Side-chain substitutions in a minibinder against a kinesin light chain

The target is a kinesin light chain from Rotaria, possibly a single domain of it: MALVIFQKHRPLDHPDLGIAHNSIGSVYGSLGEHDLAMEHFNLSLKIYKKSLPPEHPHVAMTLENMGLAHEDNDDLEQALVFYKKAASIFRHCLPLTHPRVIEIESDVQRILSSLK

The starting design is a minibinder of 84 residues: MKSLEKIVKALLRYFIRDARFYKSNNFGEDGPSTMLSFKKSALEAVAKKHKGSEKEPELEKILEILKKLTPEEFEYLIKKFKEK

Predicted structure:
Amino acid sequence: MALVIFQKHRPLDHPDLGIAHNSIGSVYGSLGEHDLAMEHFNLSLKIYKKSLPPEHPHVAMTLENMGLAHEDNDDLEQALVFYKKAASIFRHCLPLTHPRVIEIESDVQRILSSLK
Amino acid sequence: MKSLEKIVKALLRYFIRDARFYKSNNFGEDGPSTMLSFKKSALEAVAKKHKGSEKEPELEKILEILKKLTPEEFEYLIKKFKEK
């Protein structure tokens, strides 16, 4: 539905299509459908690669959600990988004092503590 | 299968993270409302795809909960939600 609406009025590579797939992925993640969630998150990233710079905040947002999905699936090592990727992009795009940078760094530390 | 409560809590966790991002990235006061619209549409698409499956009754309940959520209520949840 959301994908069809955006395709109707916009080119395939438009970032809103990436946002739509990120949103579908988050729904599947919340349902415990990990493989379906990752499928849609990866589609979101593929669309962003065609329409956005590689270190764009939307890319970081989807990577953060992939970290959350792995954490929910008890894959803490993979969750850390994705949270670190998101953090790297946020640090590149935003001042180190920005609330989003502080929040994602806190997520990284929380997962590191859980792995010990 | 997760319980309905756990699924709704997980949904809120994902949705609020995205909404907080849009708010902090200066999407204006409409940023969280726009994100809620994307999330409602995504849930509708997932529910439609799973129509007739054993997941349908649960998805319809979650969709009804989310459809009743106003933009003002979502803004309040963004401000008050704690992930613990």

The site is a mostly helical surface. Target residues Ile19, Ile24, Val27, Tyr28 and Leu31 offer hydrophobic contacts beside the polar Asn22, Ser23, Ser26 and Ser30. The surface continues past Pro57, His58, Met61 and Asn65 to the acidic Glu64, Asp72 and Asp107. The binder meets it mainly with its first and second helices.

All structures and binding effects described here are computed, and none has been measured. Each trial alters the baseline, the best design so far, and is compared with it. Substitutions are always in the binder.

1. Lys49Arg is predicted to leave binding about the same. The lysine, in the second helix, only grazes target Tyr28, and arginine adds an equally faint contact with target His40. Exchanging positive side chains at the rim of the interface seems to matter little, and the baseline stands.

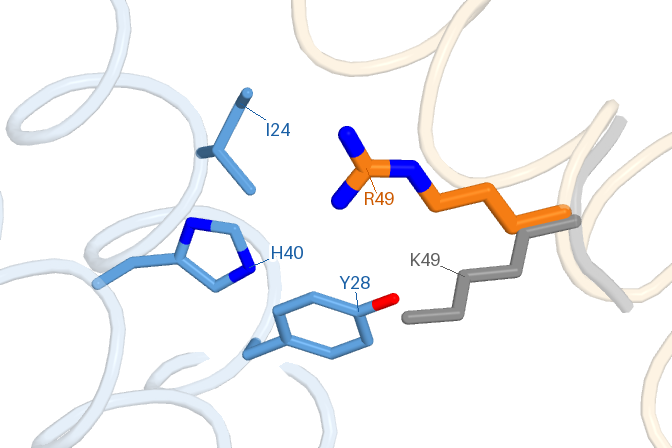
Lys49Arg near target Ile24, Tyr28 and His40, with the old side chain in gray, the new one in orange and target residues in blue. In every panel, a dashed line is a polar contact in that particular model; the text follows the consensus of the predictions, so the two can differ.

2. Phe38Leu with Val46Arg is predicted to impair binding severely. In the second helix, Phe38 lies against target Phe6, Asp16 and Ile19, and Val46 against target Val27 and Tyr28. The variant cannot be placed reliably on the target, so its contacts are unknown. Losing a ring or pushing a charge into a hydrophobic patch could each be responsible, and the pair is discarded.

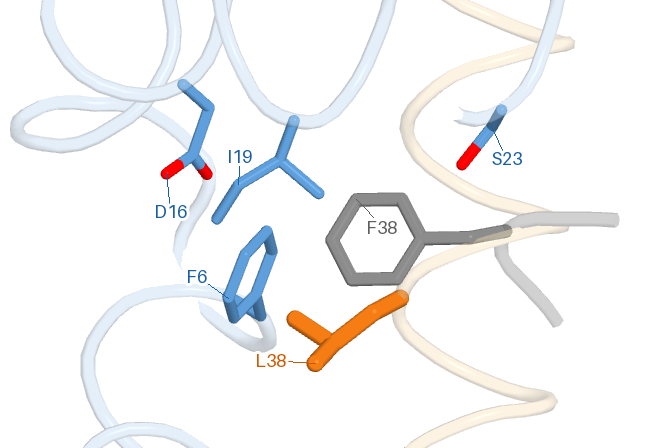
Phe38Leu with target Phe6, Asp16, Ile19 and Ser23.

3. Ala10Ser is predicted to be tolerated, without a gain. Serine preserves this first-helix position's packing against target Ser30 and adds a hydrogen bond to it. However, binder Tyr14 loses contact with target Gly29 and Ser30, and binder Phe15 with target Val27. The changes may cancel, and alanine stays.

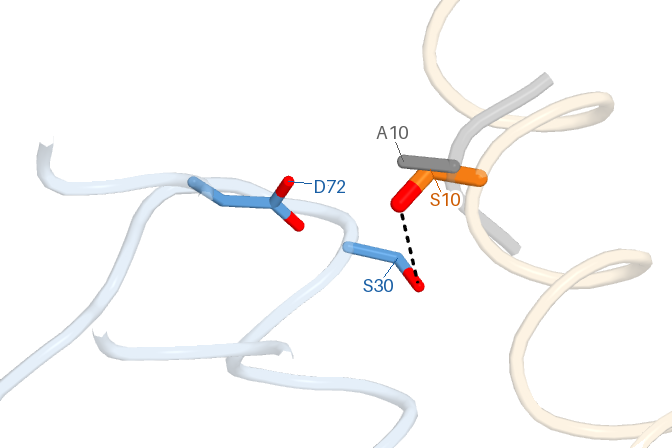
Ala10Ser with target Ser30 and Asp72.

4. With Lys39Trp and Ala45Leu together, computed binding goes up. Both lie in the second helix. Lys39 packs against target Ser23 and hydrogen-bonds to target Ser26, whereas tryptophan only brushes Ser23. Leucine trades alanine's contact with target Met1 for packing on Ala2 and Ile24, and binder Tyr22 gains a hydrogen bond to target His58. Fuller hydrophobic packing at position 45 is a plausible explanation, but neither substitution is tested alone against this baseline. Both are carried forward.

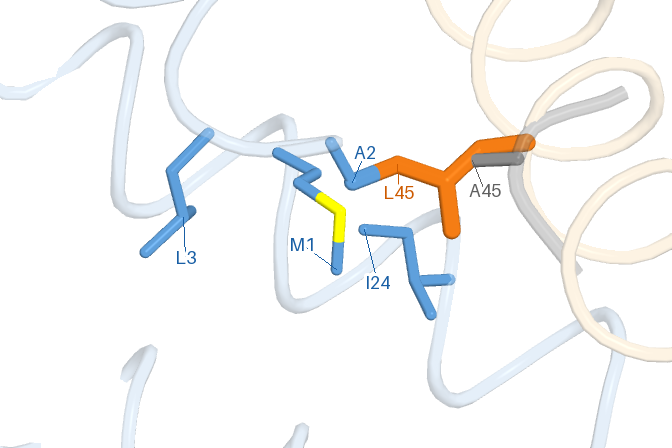
Ala45Leu with target Met1, Ala2, Leu3 and Ile24.

5. Phe38Tyr makes no clear difference to computed binding. The ring keeps its contacts with target Phe6, Asp16, Ile19 and Ala20, and the added hydroxyl hydrogen-bonds to Asp16. Such a bond may do little more than replace bonds to water. Phenylalanine is retained.

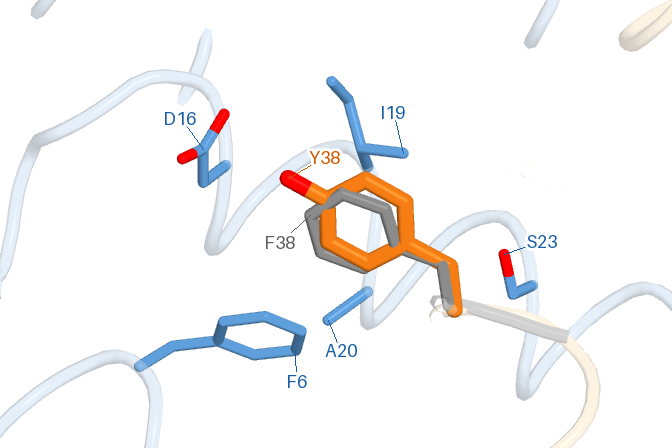
Phe38Tyr with target Phe6, Asp16, Ile19, Ala20 and Ser23.

6. Asp18Phe is predicted to have little effect on binding. The aspartate, in the first helix, hydrogen-bonds to target Asn22 and Asn65 and rests against target Met61. Phenylalanine keeps only the Met61 contact, and binder Tyr22 loses its bond to target His58 and its packing on Met61. A large nonpolar ring beside methionine might compensate, although the contacts do not establish this. The baseline keeps aspartate.

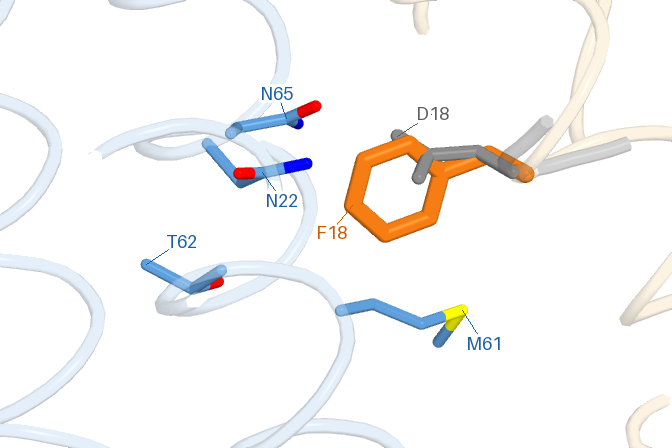
Asp18Phe with target Asn22, Met61, Thr62 and Asn65.

7. Arg17Tyr is predicted to impair binding. From the first helix, arginine forms salt bridges with target Glu64 and Asp107, despite lying near target Arg100 and Arg110. Tyrosine packs on Glu64 and hydrogen-bonds to Asp107, but has no charge to pair with either. The salt bridges appear to be worth more than the nearby repulsion costs, and arginine stays.

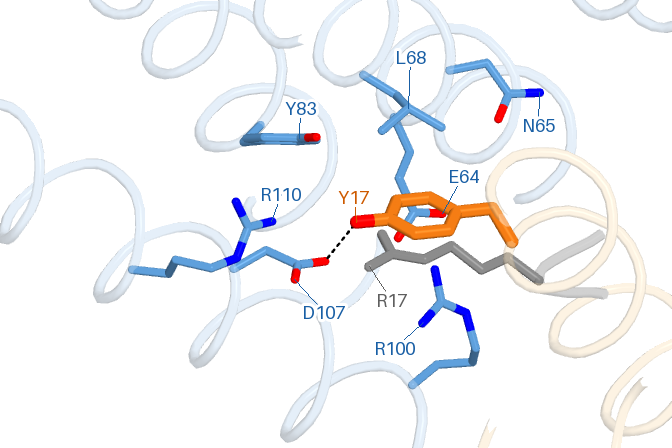
Arg17Tyr with target Glu64, Leu68, Arg100, Asp107 and Arg110.

8. Trp39Tyr is predicted to improve binding. Where tryptophan makes only glancing contact with target Ser23, tyrosine packs against both Ser23 and Ser26 and hydrogen-bonds to Ser26, as the original lysine did. Binder Ile7 also gains contact with target Ser30. A smaller ring tipped with a hydroxyl seems better matched to these small polar residues, and Tyr39 enters the baseline.

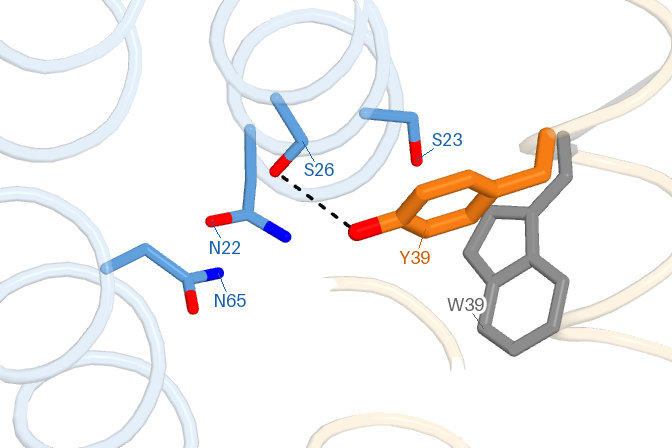
Trp39Tyr with target Asn22, Ser23, Ser26 and Asn65.

9. Computed binding goes down sharply with Ile7Tyr and Asp18Asn. Ile7, in the first helix, touches target Ser30 and Leu31, while tyrosine retains only Leu31. Asn18 stays against target Met61 but lacks the hydrogen bonds to target Asn22 and Asn65. Binder Tyr39 also loses its bond to target Ser26, and binder Arg13 a salt bridge to target Glu71. This trial cannot divide the cost between the substitutions, and neither is kept.

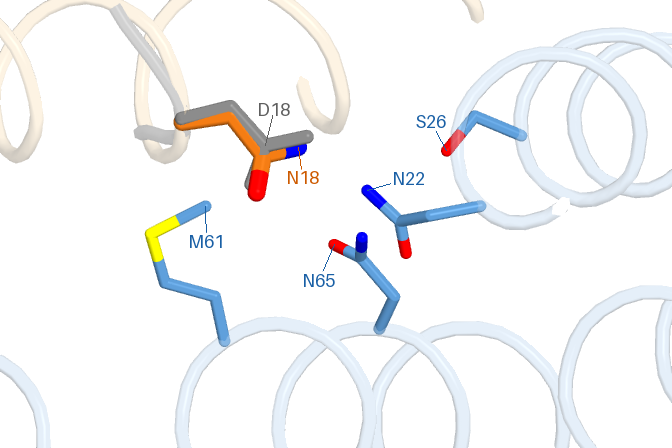
Asp18Asn with target Asn22, Ser26, Met61 and Asn65.

10. Asp18Asn alone is predicted to be very damaging. Again the Met61 contact survives and the hydrogen bonds to target Asn22 and Asn65 disappear. This substitution could therefore account for the loss in trial 9. Yet phenylalanine gives up the same bonds and the same charge without a clear penalty, so neither loss fully explains the result. Aspartate remains.

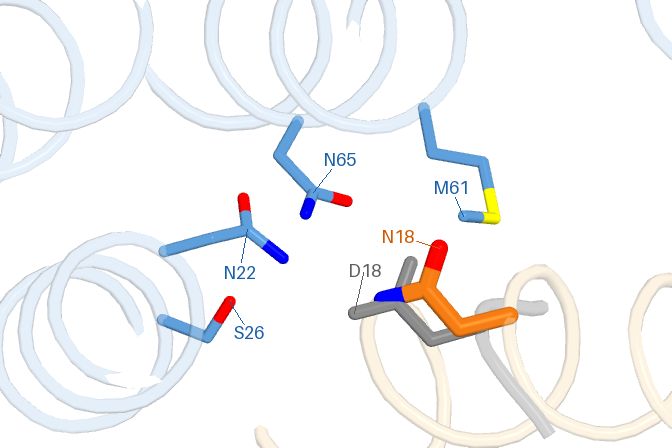
Asp18Asn with target Asn22, Ser26, Met61 and Asn65.

11. Leu11Ile with Arg13Lys is predicted to impair binding greatly. Both sit in the first helix. Leucine contacts target Val27 and Ser30, but isoleucine, which branches closer to the backbone, reaches only Ser30. Arginine forms salt bridges with target Glu71 and Asp72, whereas lysine keeps the one to Asp72 and packs on target Leu68. Binder Tyr14 also loses its hydrogen bond to the backbone of target Ala69. Either of these conservative changes may disturb the fit, and both are dropped.

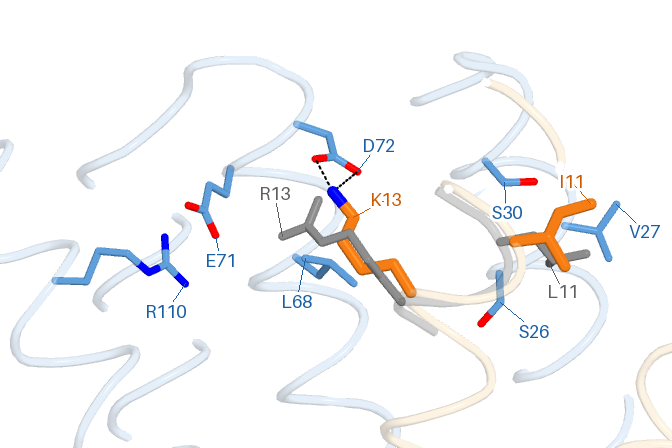
Leu11Ile and Arg13Lys with target Val27, Ser30, Leu68, Glu71 and Asp72.

12. Asn25Met is predicted to be advantageous. The asparagine, in the first helix, hardly reaches target Leu94 and His98. Methionine packs against target Pro57 and Leu94, and binder Met35 gains contact with target Met61. The longer, flexible, nonpolar side chain probably covers a hydrophobic patch that asparagine leaves unused. The gain comes even though binder Arg13 loses its salt bridge to target Glu71. Met25 joins the baseline.

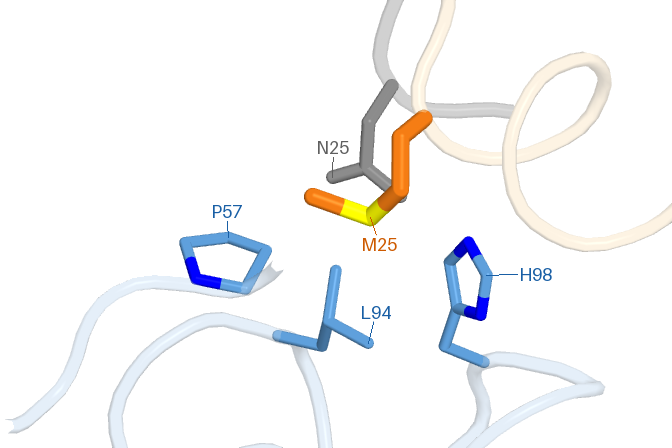
Asn25Met with target Pro57, Leu94 and His98.

13. Tyr22Phe with Phe38His leaves computed binding essentially unchanged. Without its hydroxyl, the first-helix ring at position 22 cannot hydrogen-bond to target His58, but it still packs on His58 and Met61 and now meets target Ile19. His38 covers target Asp16, Ile19 and Ala20, as phenylalanine does. Ring packing may be what matters at both positions. The baseline is unaltered.

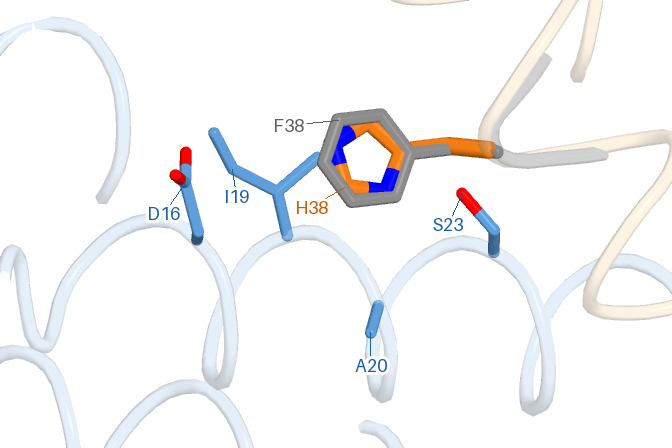
Phe38His with target Asp16, Ile19, Ala20 and Ser23.

14. Phe38His by itself is predicted to be tolerated, with no advantage. Here histidine packs only against target Ile19, giving up Asp16 and Ala20. Phenylalanine, tyrosine and histidine all keep the Ile19 contact, which suggests that a ring against this residue is sufficient. Phe38 stays.

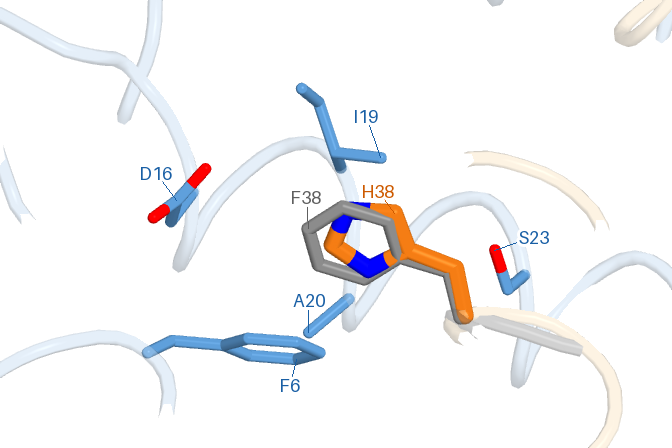
Phe38His with target Phe6, Asp16, Ile19, Ala20 and Ser23.

15. With Arg13Tyr, computed binding goes down steeply. The salt bridge to target Asp72 gives way to packing on target Leu68, while binder Arg17 loses contact with Leu68 and binder Tyr14 with target Phe41. Both the missing charge and the disturbed neighbors may contribute. The variant in trial 11 keeps this salt bridge and also fares poorly, though it carries a second substitution. Arginine is retained.

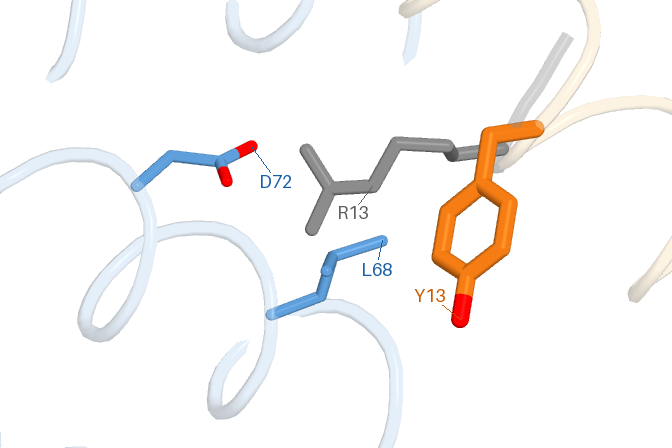
Arg13Tyr with target Leu68 and Asp72.

16. Asp18Asn with Lys49Arg is predicted to be strongly damaging. Arg49 again only skims target Tyr28 and His40. This time Asn18 preserves the hydrogen bonds to target Asn22 and Asn65, along with the Met61 contact, although binder Tyr22 loses its bond to target His58 and its packing on Met61. Trials 1 and 10 point to asparagine as the likely cause, but its own contacts do not show why. The pair is rejected.

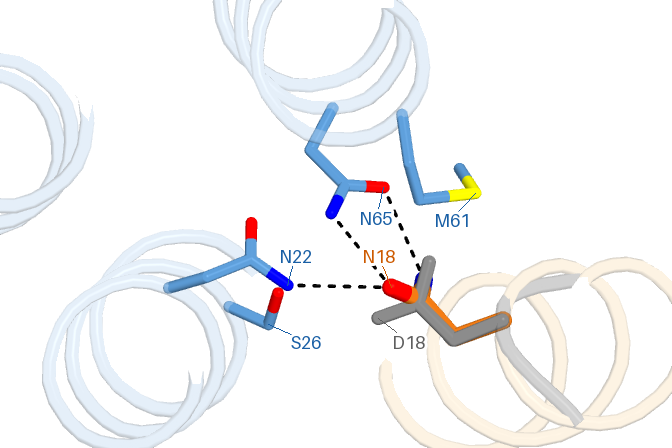
Asp18Asn with target Asn22, Ser26, Met61 and Asn65.

17. Ile7His with Phe38Tyr is predicted to be neutral for binding. Histidine keeps the contact with target Leu31 and loses that with Ser30. Tyr38 hydrogen-bonds to target Asp16 and preserves the ring's packing, as in trial 5. Position 7 thus seems to allow some variation, but neither substitution is adopted.

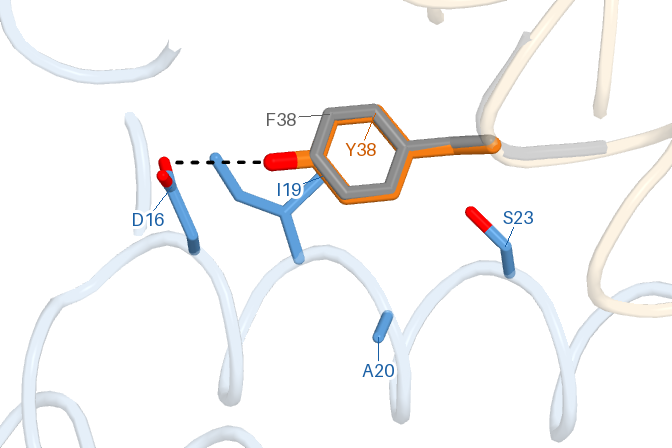
Phe38Tyr with target Asp16, Ile19, Ala20 and Ser23.

18. Phe38His with Tyr39Trp is predicted to impair binding badly. His38 touches only target Ile19. Trp39 loses the packing and hydrogen bond at target Ser26 and scarcely meets Ser23, while binder Met35 loses contact with target Met61. Because Phe38His alone is tolerated and trial 8 favors tyrosine at position 39, tryptophan is the likelier cause, although weakening adjacent positions together may enlarge the loss. The baseline stands.

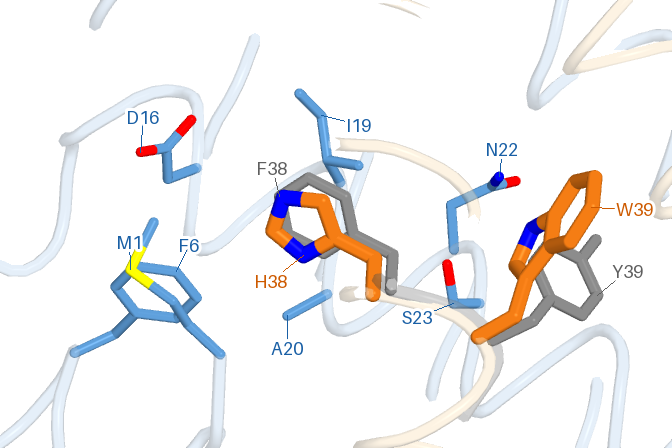
Phe38His and Tyr39Trp with target Phe6, Asp16, Ile19, Ala20, Asn22 and Ser23.

The best design overall comes from trial 12 and differs from the start by Asn25Met, Lys39Tyr and Ala45Leu. It has a confidently modelled interface and is predicted to bind far better than the starting design.

Its sequence is: MKSLEKIVKALLRYFIRDARFYKSMNFGEDGPSTMLSFYKSALELVAKKHKGSEKEPELEKILEILKKLTPEEFEYLIKKFKEK

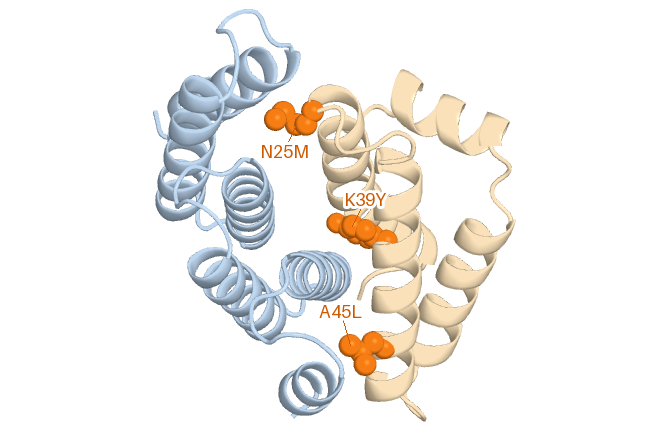
The whole final complex, with the target in pale blue, the binder in pale orange and the side chains that differ from the start as orange spheres.

For this target, the predictions favor a binder that combines hydrophobic packing with well-placed charges. In the first helix, they favor Arg13 facing target Asp72, Arg17 between target Glu64 and Asp107, and nonpolar Met25 against target Pro57 and Leu94. Asp18 suits the site beside target Asn22 and Asn65, although phenylalanine is tolerated there. Binder Tyr14 and Phe21, never substituted, make broad contacts around target Leu68 and Met61, respectively.

In the second helix, the predictions favor Tyr39 against target Ser23 and Ser26, and accept phenylalanine, tyrosine or histidine at position 38 against target Ile19. Binder Leu11, Leu45 and Val46 cover the hydrophobic strip of target Ile24, Val27 and Tyr28, although their individual contributions are not isolated.

The predictions argue against asparagine at binder position 18, tyrosine at 13 or 17, and tryptophan in place of Tyr39. They also disfavor the pairs Phe38Leu with Val46Arg and Leu11Ile with Arg13Lys. Extra hydrogen bonds from positions 10 and 38, or arginine at the peripheral position 49, bring no computed gain.